# A minibinder against a helix of a dinitrogenase iron-molybdenum cofactor biosynthesis domain-containing protein

A methionine, flexible and sulfur-bearing, stood out among the branched side chains of this site. It belonged to a stripe of leucine, isoleucine and valine, edged by charged residues, along a helix of the target, a dinitrogenase iron-molybdenum cofactor biosynthesis domain-containing protein.

Target sequence: MRICFTSDEAKGLDSTMSYHFGQCPYYVIIDVVDSVVKNVESIPNPFANEHNAYDLPNFMRQKGVDVIIVGRMGPKAQTFFKDYGITPVVGAYGKVKDVLEEYLHGEVKITTSEEEYPQEENEEVSEGDLSTEVDRMKKDIAALRKEIADLKSILIEISKKIK

Starting binder sequence: SPGPPKNPREYEEQLYARDRRERMRLQAIVLAALDELERAAGGGRLARAFRELREELARKYARQN

Modelled complex:
């Protein structure tokens, strides 16, 4: 069985889980046979800087992932993973090794119901200022990179005229 | 780096701080490039235009940060 965790670090079992499945910096992929860890791999998230991660379930399917364990995942995203044959486990927080042990012993709370989800999403407006600021800041960064490239080109042209 | 986030809100705060540092770094590069363009222009109207743009952008960036 191959289990994928969202992670803030590339430290394998010692990694701390990330709470966002599509924007986490790393994934920790663990091979488990008869409740024994056989392999641990940390990989960079190829979609970390994208506004959407619609290709993520297919990417994980191609990696042979059977279960994805995350802090938060919306109902539509959970459906996409299920459609690719990947079981989503939501509401998991803490160290990868601790969550893995809880999962293997059947102690991880599986939250695909409304109990953990509907009330918290309705408060997105009161907490959405930070998310909005992050999006605006990404646009500012992209514009600044373009501006720097344009200024370097102008400097080169001026430098050609000065000998 | 800061320690690991405890919850989704803390993760978003860490992402914001990382991106704010990157934006500030890029802003400094823009201002430095405009300084270089002013010097390369040598003087006159073009050099003054680069200097005035640099001053305008520096004020804008200060308001953003």
């Amino acid at each position: 069985m191959r289990i994928c965790f969202t992670s803030d670090e590339a430290k394998g079992l010692d990694s701390t889980m990330s709470y966002h499945f599509g924007q986490c910096p790393y994934y920790v992929i663990i091979d488990v046979v008869d409740s024994v860890v056989k392999n641990v791999e940390s990989i960079p998230n190829p979609f970390a800087n994208e506004h959407n991660a619609y290709d993520l379930p297919n990417f994980m399917r191609q990696k042979g992932v059977d279960v994805i364990i995350v802090g938060r995942m919306g109902p539509k995203a959970q459906t996409f993973f299920k459609d690719y044959g990947i079981t989503p486990v939501v509401g998991a927080y803490g160290k990868v090794k601790d969550v893995l042990e809880e999962y293997l012993h059947g102690e991880v709370k599986i939250t695909t119901s409304e109990e953990e989800y509907p009330q918290e999403e309705n408060e997105e407006v009161s907490e959405g200022d930070l998310s909005t600021e992050v999006d605006r800041m990404k646009k500012d960064i992209a514009a600044l990179r373009k501006e720097i490239a344009d200024l370097k080109s102008i400097l080169i042209e001026i430098s050609k005229k000065i000998k | 780096s800061p320690g690991p986030p405890k919850n989704p809100r803390e993760y978003e705060e860490q992402l914001y701080a990382r991106d704010r540092r990157e934006r500030m770094r890029l802003q400094a590069i823009v201002l430095a490039a405009l300084d270089e363009l002013e010097r390369a222009a040598g003087g006159g109207r073009l050099a003054r235009a680069f200097r005035e743009l640099r001053e305008e952008l520096a004020r804008k960036y200060a308001r953003q940060n």

The 65-residue binder laid its first helix along the stripe, from target Leu130 past Met137 to Leu155, while its second helix touched target Leu144 and Ile158. Nothing was measured; all structures and effects on binding were computed. Each step made one replacement in the parent sequence, meaning the best design up to that point.

## The middle of the stripe and its flanks

Step 1 made Gln27Val in the binder's first helix, where the glutamine lay against target Leu144. Predicted binding was greatly reduced, and the variant could not be placed reliably on the target. Valine is shorter and branches at its beta carbon, so it may have lacked the reach of glutamine while also suiting the helix less well.

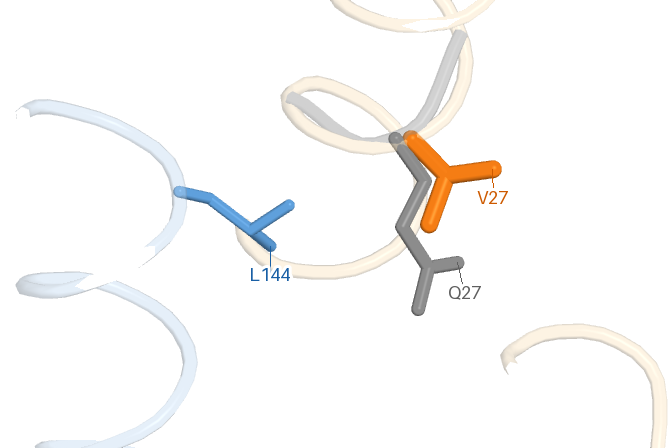
Gln27Val is overlaid on the parent pose beside target Leu144, with the old side chain gray, the new one orange and the target blue. In every panel, a dashed line is a polar contact in that particular model; the text follows the consensus of the predictions, so the two can differ.

Binder Glu36, further along that helix, touched target Leu155, and step 2 tried Glu36Leu. Predicted binding was essentially unchanged, so the glutamate stayed. The leucine found no steady partner; elsewhere, binder Arg23 gained target Ile141 and binder Phe50 lost target Ile158. A greasier side chain apparently offered little when it did not settle against the target.

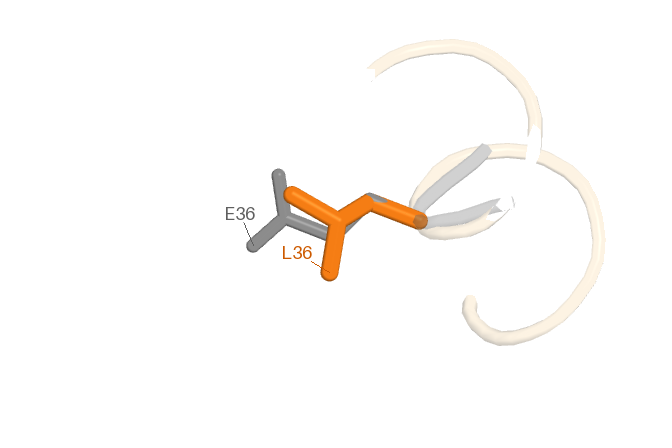
Glu36Leu is shown with no target residue near enough to be drawn.

In step 3, Leu26Val altered a binder leucine nestled among target Ile141, Leu144, Arg145 and Ile148. This was computed to be strongly unfavorable, and no dependable pose emerged. Helices commonly pack by fitting a side chain into a hollow between residues of their neighbor, and valine was probably too short to fill this one.

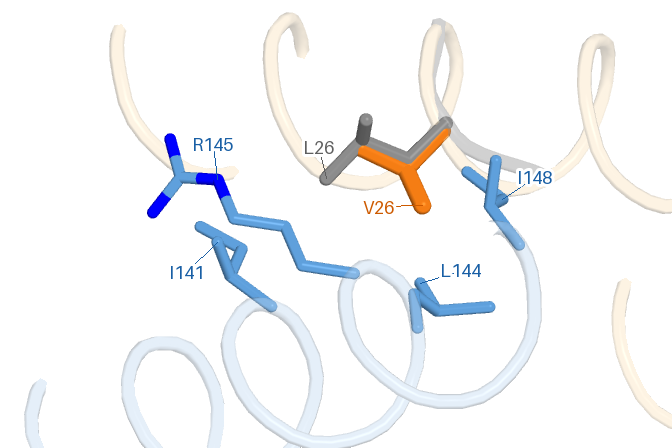
Leu26Val is overlaid on the parent pose among target Ile141, Leu144, Arg145 and Ile148.

One turn onward, binder Ile29 rested on target Ile148. Step 4 introduced Ile29Tyr, and predicted binding was reduced. The variant's placement was too uncertain to assign contacts, although a large aromatic ring may have fitted poorly where a compact aliphatic group had sat.

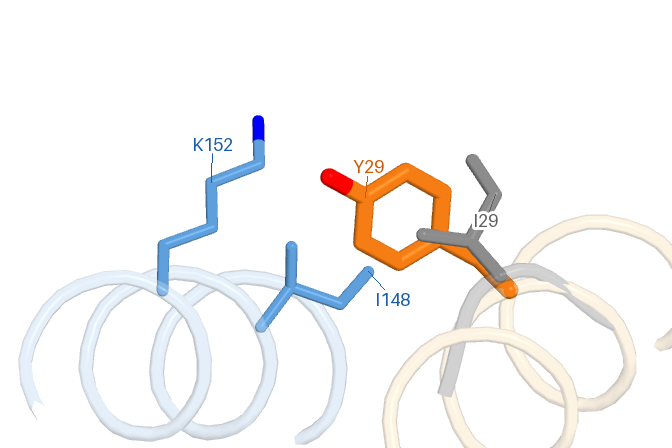
Ile29Tyr is overlaid on the parent pose near target Ile148 and Lys152.

Step 5, Tyr61Ile, concerned the binder's second helix, where the tyrosine leaned on target Leu144. Predicted binding was sharply reduced, leaving the starting design as the parent sequence. Without a trustworthy pose, the contacts could not show whether losing the ring or introducing isoleucine was responsible.

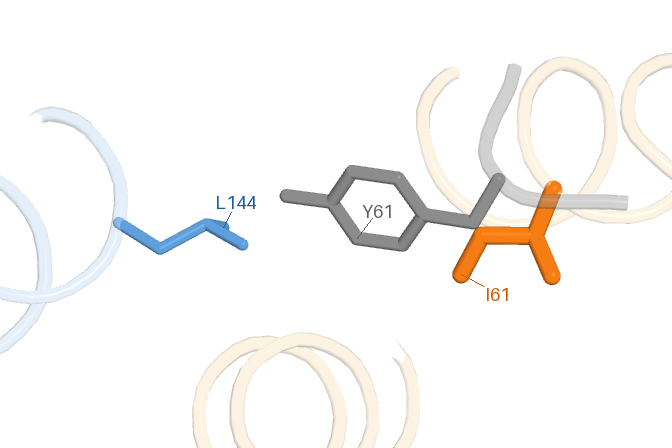
Tyr61Ile is overlaid on the parent pose next to target Leu144.

## Along the target helix from Met137 to Leu155

Binder Arg20 lay against target Met137, and step 6 exchanged one positive residue for another with Arg20Lys. The replacement was computed to be favorable and entered the parent sequence. Lysine still touched Met137, while the binder shifted and its Tyr16 lost target Leu130. Both side chains can offer a methionine their hydrocarbon stems, and the contacts did not explain the gain.

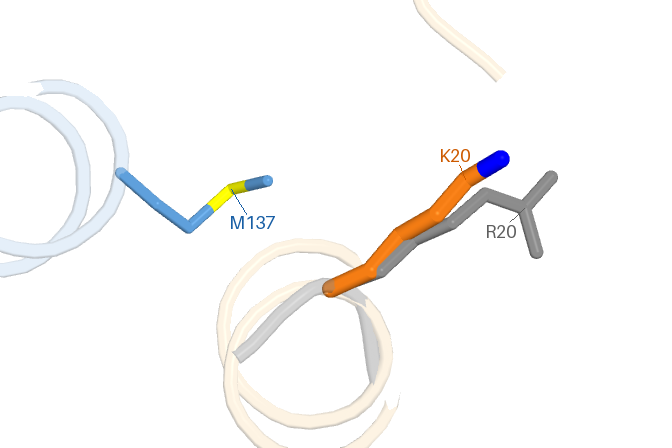
Arg20Lys is shown beside target Met137.

Step 7 made Ala33Leu at a first-helix position whose methyl group touched target Leu151. Predicted binding was improved, and Leu33 was carried forward with Lys20. The leucine reached target Ile148 and Lys152 as well as Leu151, and in the adjusted pose binder Tyr16 regained target Leu130. The larger side chain likely filled space along the stripe that alanine had left open.

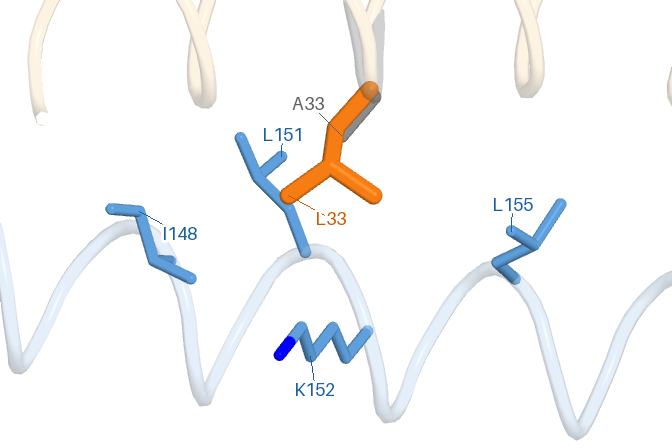
Ala33Leu is shown with target Ile148, Leu151, Lys152 and Leu155.

With Glu36Gln, step 8 removed the charge from a binder residue lying on target Leu155. Predicted binding stayed about the same, and the replacement was not kept. Glutamine held that contact despite a shift in pose, suggesting that the negative charge mattered little.

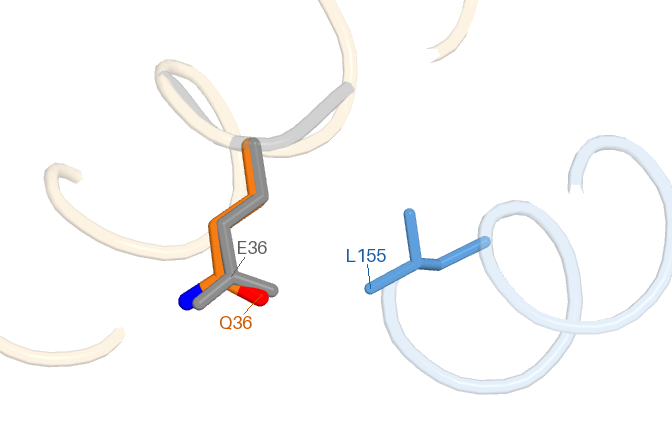
Glu36Gln appears next to target Leu155.

In the second helix, binder Leu57 only grazed target Glu147. Step 9, Leu57Phe, made no appreciable difference to predicted binding and was set aside. The ring settled against Glu147, and the shifted pose let binder Glu12 form a salt bridge with target Arg72. Contacts with charged residues outside the stripe may simply have been worth little.

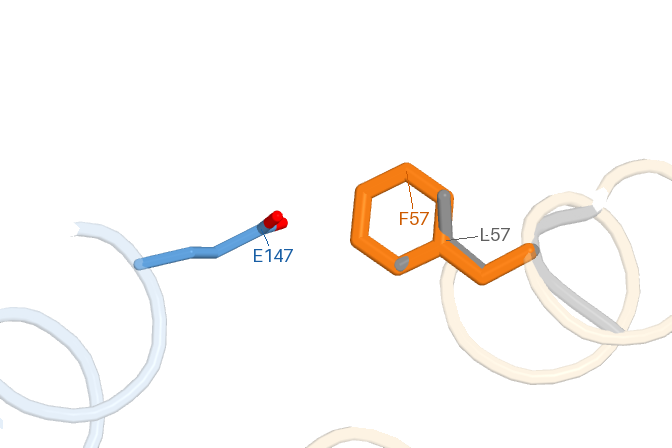
Leu57Phe is shown alongside target Glu147.

Step 10 applied Asp19Val to a first-helix aspartate that contacted target Met137 and Ile141. It was computed to be favorable, so Val19 joined Lys20 and Leu33 in the parent sequence. The pose moved, valine touched Met137, and binder Arg23 now reached Ile141. A carboxylate gives up favorable interactions with water when pressed against nonpolar groups, and valine plausibly removed that cost.

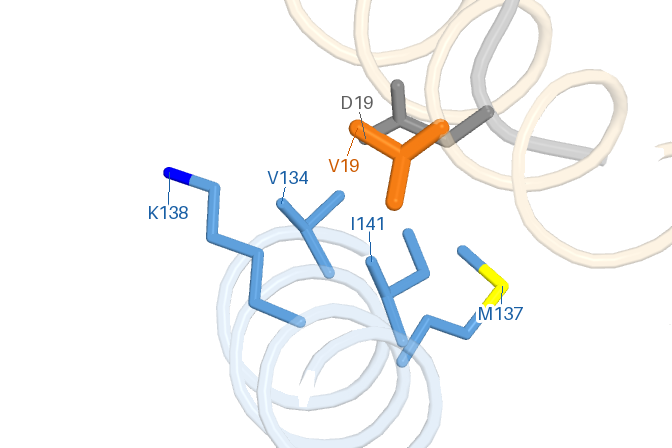
Asp19Val is shown among target Val134, Met137, Lys138 and Ile141.

## The outer stretches of the stripe

Binder Leu37 sat in a patch formed by target Leu151, Ile154 and Leu155 when step 11 tested Leu37Tyr. The result was computed to be highly unfavorable. Tyrosine kept those neighbors and formed a hydrogen bond to the backbone of Leu151, but the pose shifted and binder Leu33 lost target Lys152. A bulky ring with a polar tip probably suited this nonpolar patch poorly.

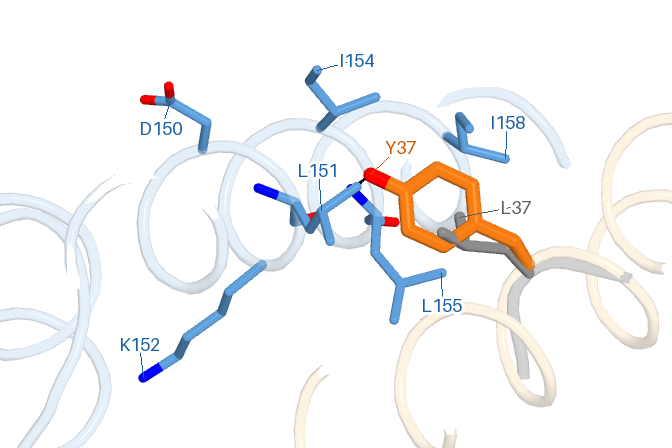
Leu37Tyr is shown with nearby target residues including Leu151, Lys152, Ile154 and Leu155.

Near the end of the first helix, binder Ala40 by now touched target Ile158. Step 12, Ala40Lys, left predicted binding effectively unchanged, and alanine remained. In a shifted pose the lysine met target Leu155 and Ile162 instead, apparently an even trade.

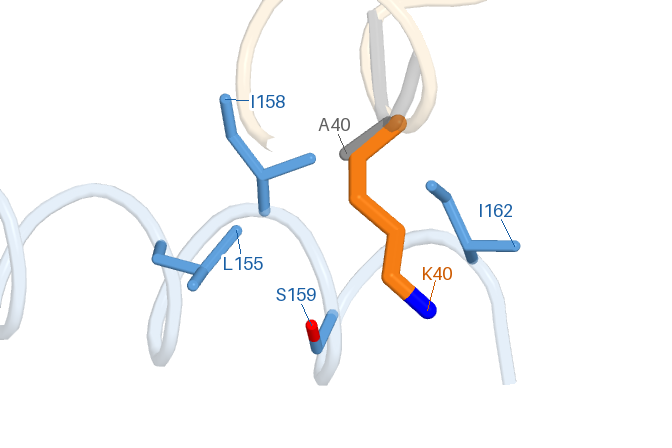
Ala40Lys is shown near target Leu155, Ile158, Ser159 and Ile162.

Step 13 made Glu12Tyr at the opposite end of that helix, where the glutamate brushed target Glu123 and Leu130. Predicted binding held level, and the parent sequence stood. As the pose moved, tyrosine lay on target Leu130 and Ser131, and binder Val19 gained target Lys138. This fringe may have been too exposed to reward extra packing.

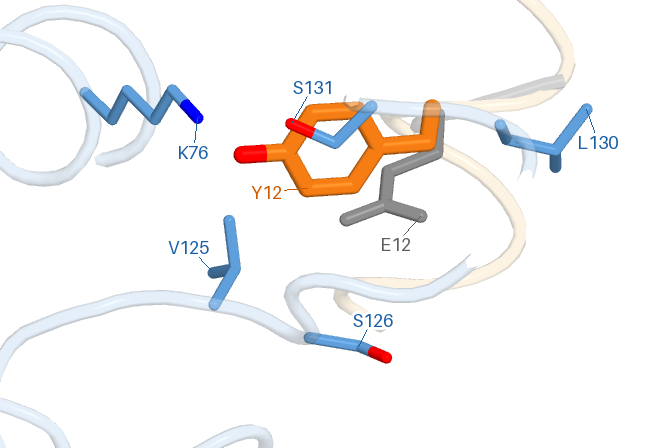
Glu12Tyr is shown with target Lys76, Val125, Ser126, Leu130 and Ser131.

Leu37Gln, in step 14, replaced the binder leucine facing target Leu151, Ile154 and Leu155. Predicted binding was reduced. Glutamine retained these contacts, added target Ile158 and hydrogen-bonded to the Leu151 backbone, while binder Val30 gained target Leu151 and binder Phe50 gained target Ile154. As with tyrosine, burying a polar group likely cost more than the hydrogen bond repaid, since a helical backbone already has partners of its own.

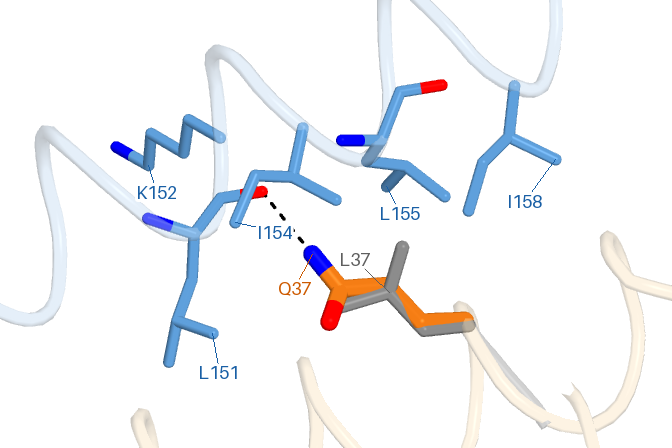
Leu37Gln appears among target Leu151, Lys152, Ile154, Leu155 and Ile158.

Step 15 tried Ala40Leu on the binder alanine adjoining target Ile158. The effect was computed to be roughly neutral, and it was not adopted. Leucine contacted target Leu155 and Ile162, just as lysine had, which suggested a position with spare room and little preference for charged or nonpolar groups.

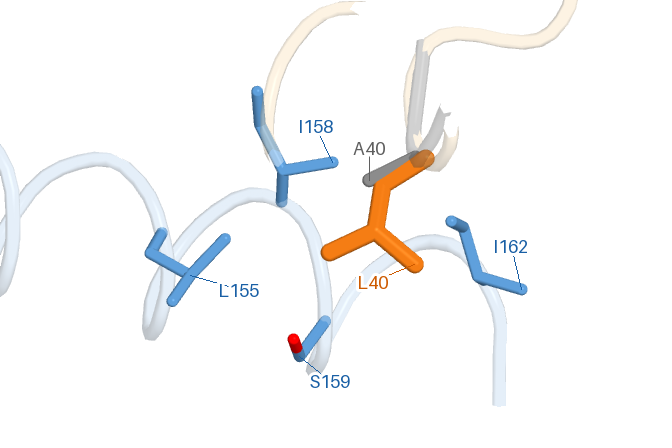
Ala40Leu is shown beside target Leu155, Ile158, Ser159 and Ile162.

## The borders of the helical contact

In step 16, Lys20Arg restored the original residue where binder Lys20 touched target Met137. Predicted binding was about unchanged, so lysine was retained. Arginine also lay on Met137, and binder Pro8 picked up target Tyr93. The earlier advantage of lysine may therefore have depended on the surrounding sequence, which had since acquired Leu33 and Val19.

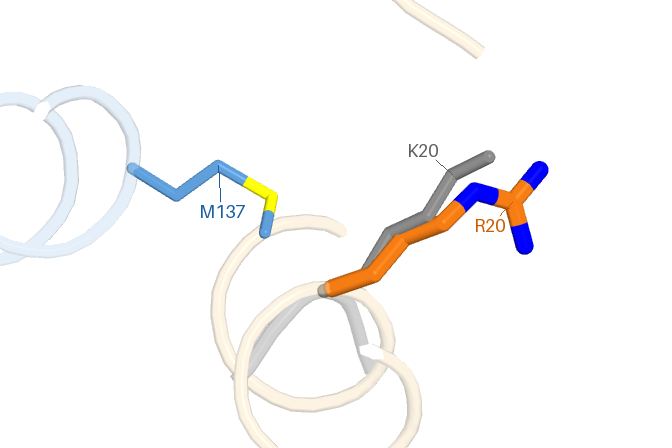
Lys20Arg is shown next to target Met137.

Binder Leu34 rested against target Leu151 before step 17 introduced Leu34His. No real change in predicted binding followed, and leucine stayed. Histidine maintained the contact in a shifted pose. Position 34 seemed more tolerant of polarity than position 37, perhaps because it was less enclosed.

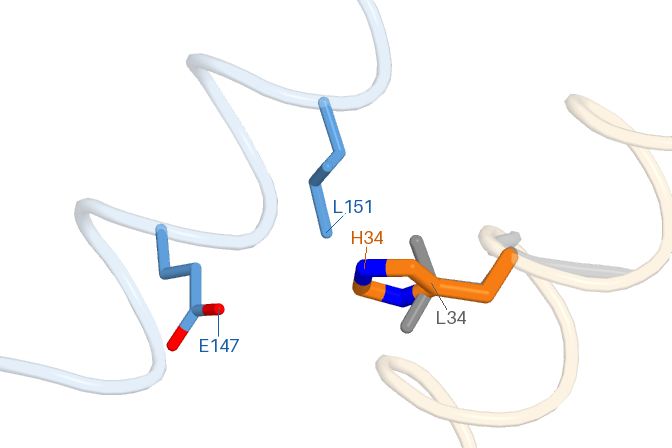
Leu34His is shown with target Glu147 and Leu151.

Step 18 made Glu36Ile at the binder glutamate beside target Leu155. Predicted binding was again much the same, and the replacement was dropped. Isoleucine kept the contact, binder Pro8 touched target Tyr93, and binder Glu12 formed a salt bridge with target Arg72. With leucine and glutamine also neutral, position 36 appeared largely indifferent to side-chain chemistry.

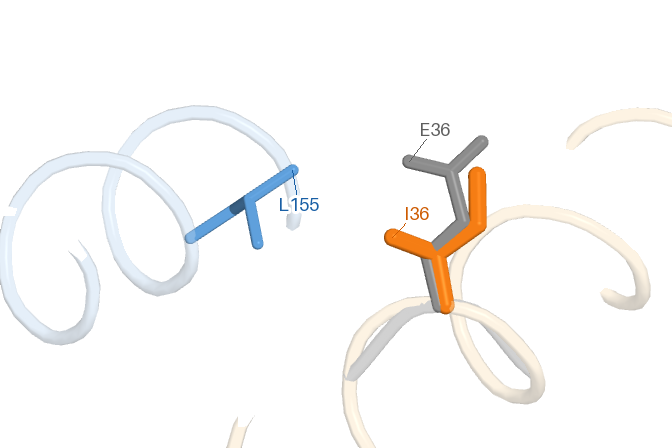
Glu36Ile is shown against target Leu155.

In step 19, Tyr61Ala removed a second-helix ring that by then only skimmed target Leu144 and Glu147. Predicted binding was practically unchanged, and the parent sequence kept tyrosine. Alanine made no lasting target contact, while binder Pro8 gained target Tyr19 and Tyr93. The ring thus seemed dispensable here. The earlier loss with isoleucine might have reflected its beta-branched shape or the different parent sequence.

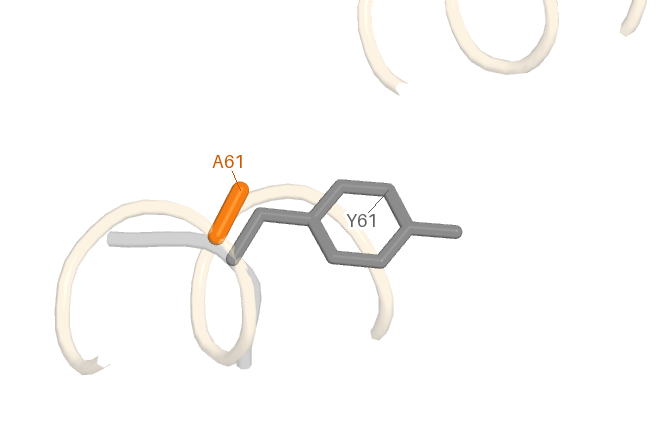
Tyr61Ala is shown without target residues, none being close enough to draw.

## The interface as a whole

The best design carried Asp19Val/Arg20Lys/Ala33Leu, and its predicted binding was greatly improved over the start, with a confidently modelled interface.

Final binder sequence: SPGPPKNPREYEEQLYARVKRERMRLQAIVLALLDELERAAGGGRLARAFRELREELARKYARQN

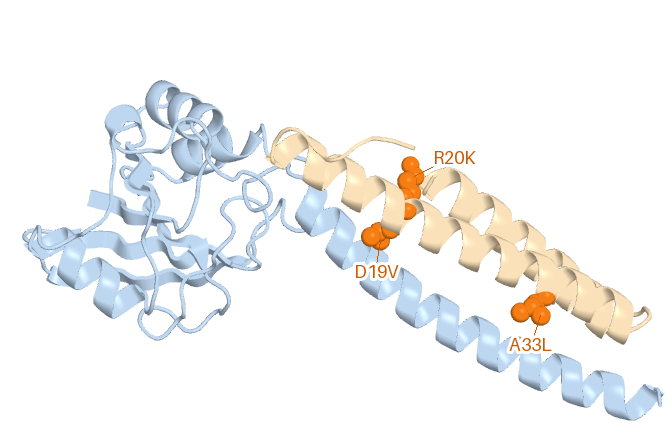
The whole final complex is shown with the target pale blue, the binder pale orange and the side chains that differ from the start as orange spheres.

The predictions favored a helix that matched the target's stripe with aliphatic side chains of suitable length. Binder Leu26 belonged among target Ile141, Leu144 and Ile148, binder Leu33 across target Ile148 and Leu151, and binder Leu37 against target Leu151, Ile154 and Leu155. Beside these leucines, glutamine was preferred to valine at binder position 27, and isoleucine to tyrosine at 29.

Facing target Met137, the predictions preferred valine to aspartate at binder position 19, while either lysine or arginine served at 20 in the best design. Binder Tyr16 also covered this region, and salt bridges joined binder Glu22 to target Arg145 and binder Arg23 to target Asp140, although these positions were never varied.

The replacements tried at binder positions 12, 34, 36, 40 and 57 made little computed difference, even when they added contacts. The predictions argued against shortening Leu26 or Gln27 to valine, placing tyrosine at 29, putting isoleucine at 61 in the starting context, and bringing a polar group into position 37, even one that formed a hydrogen bond.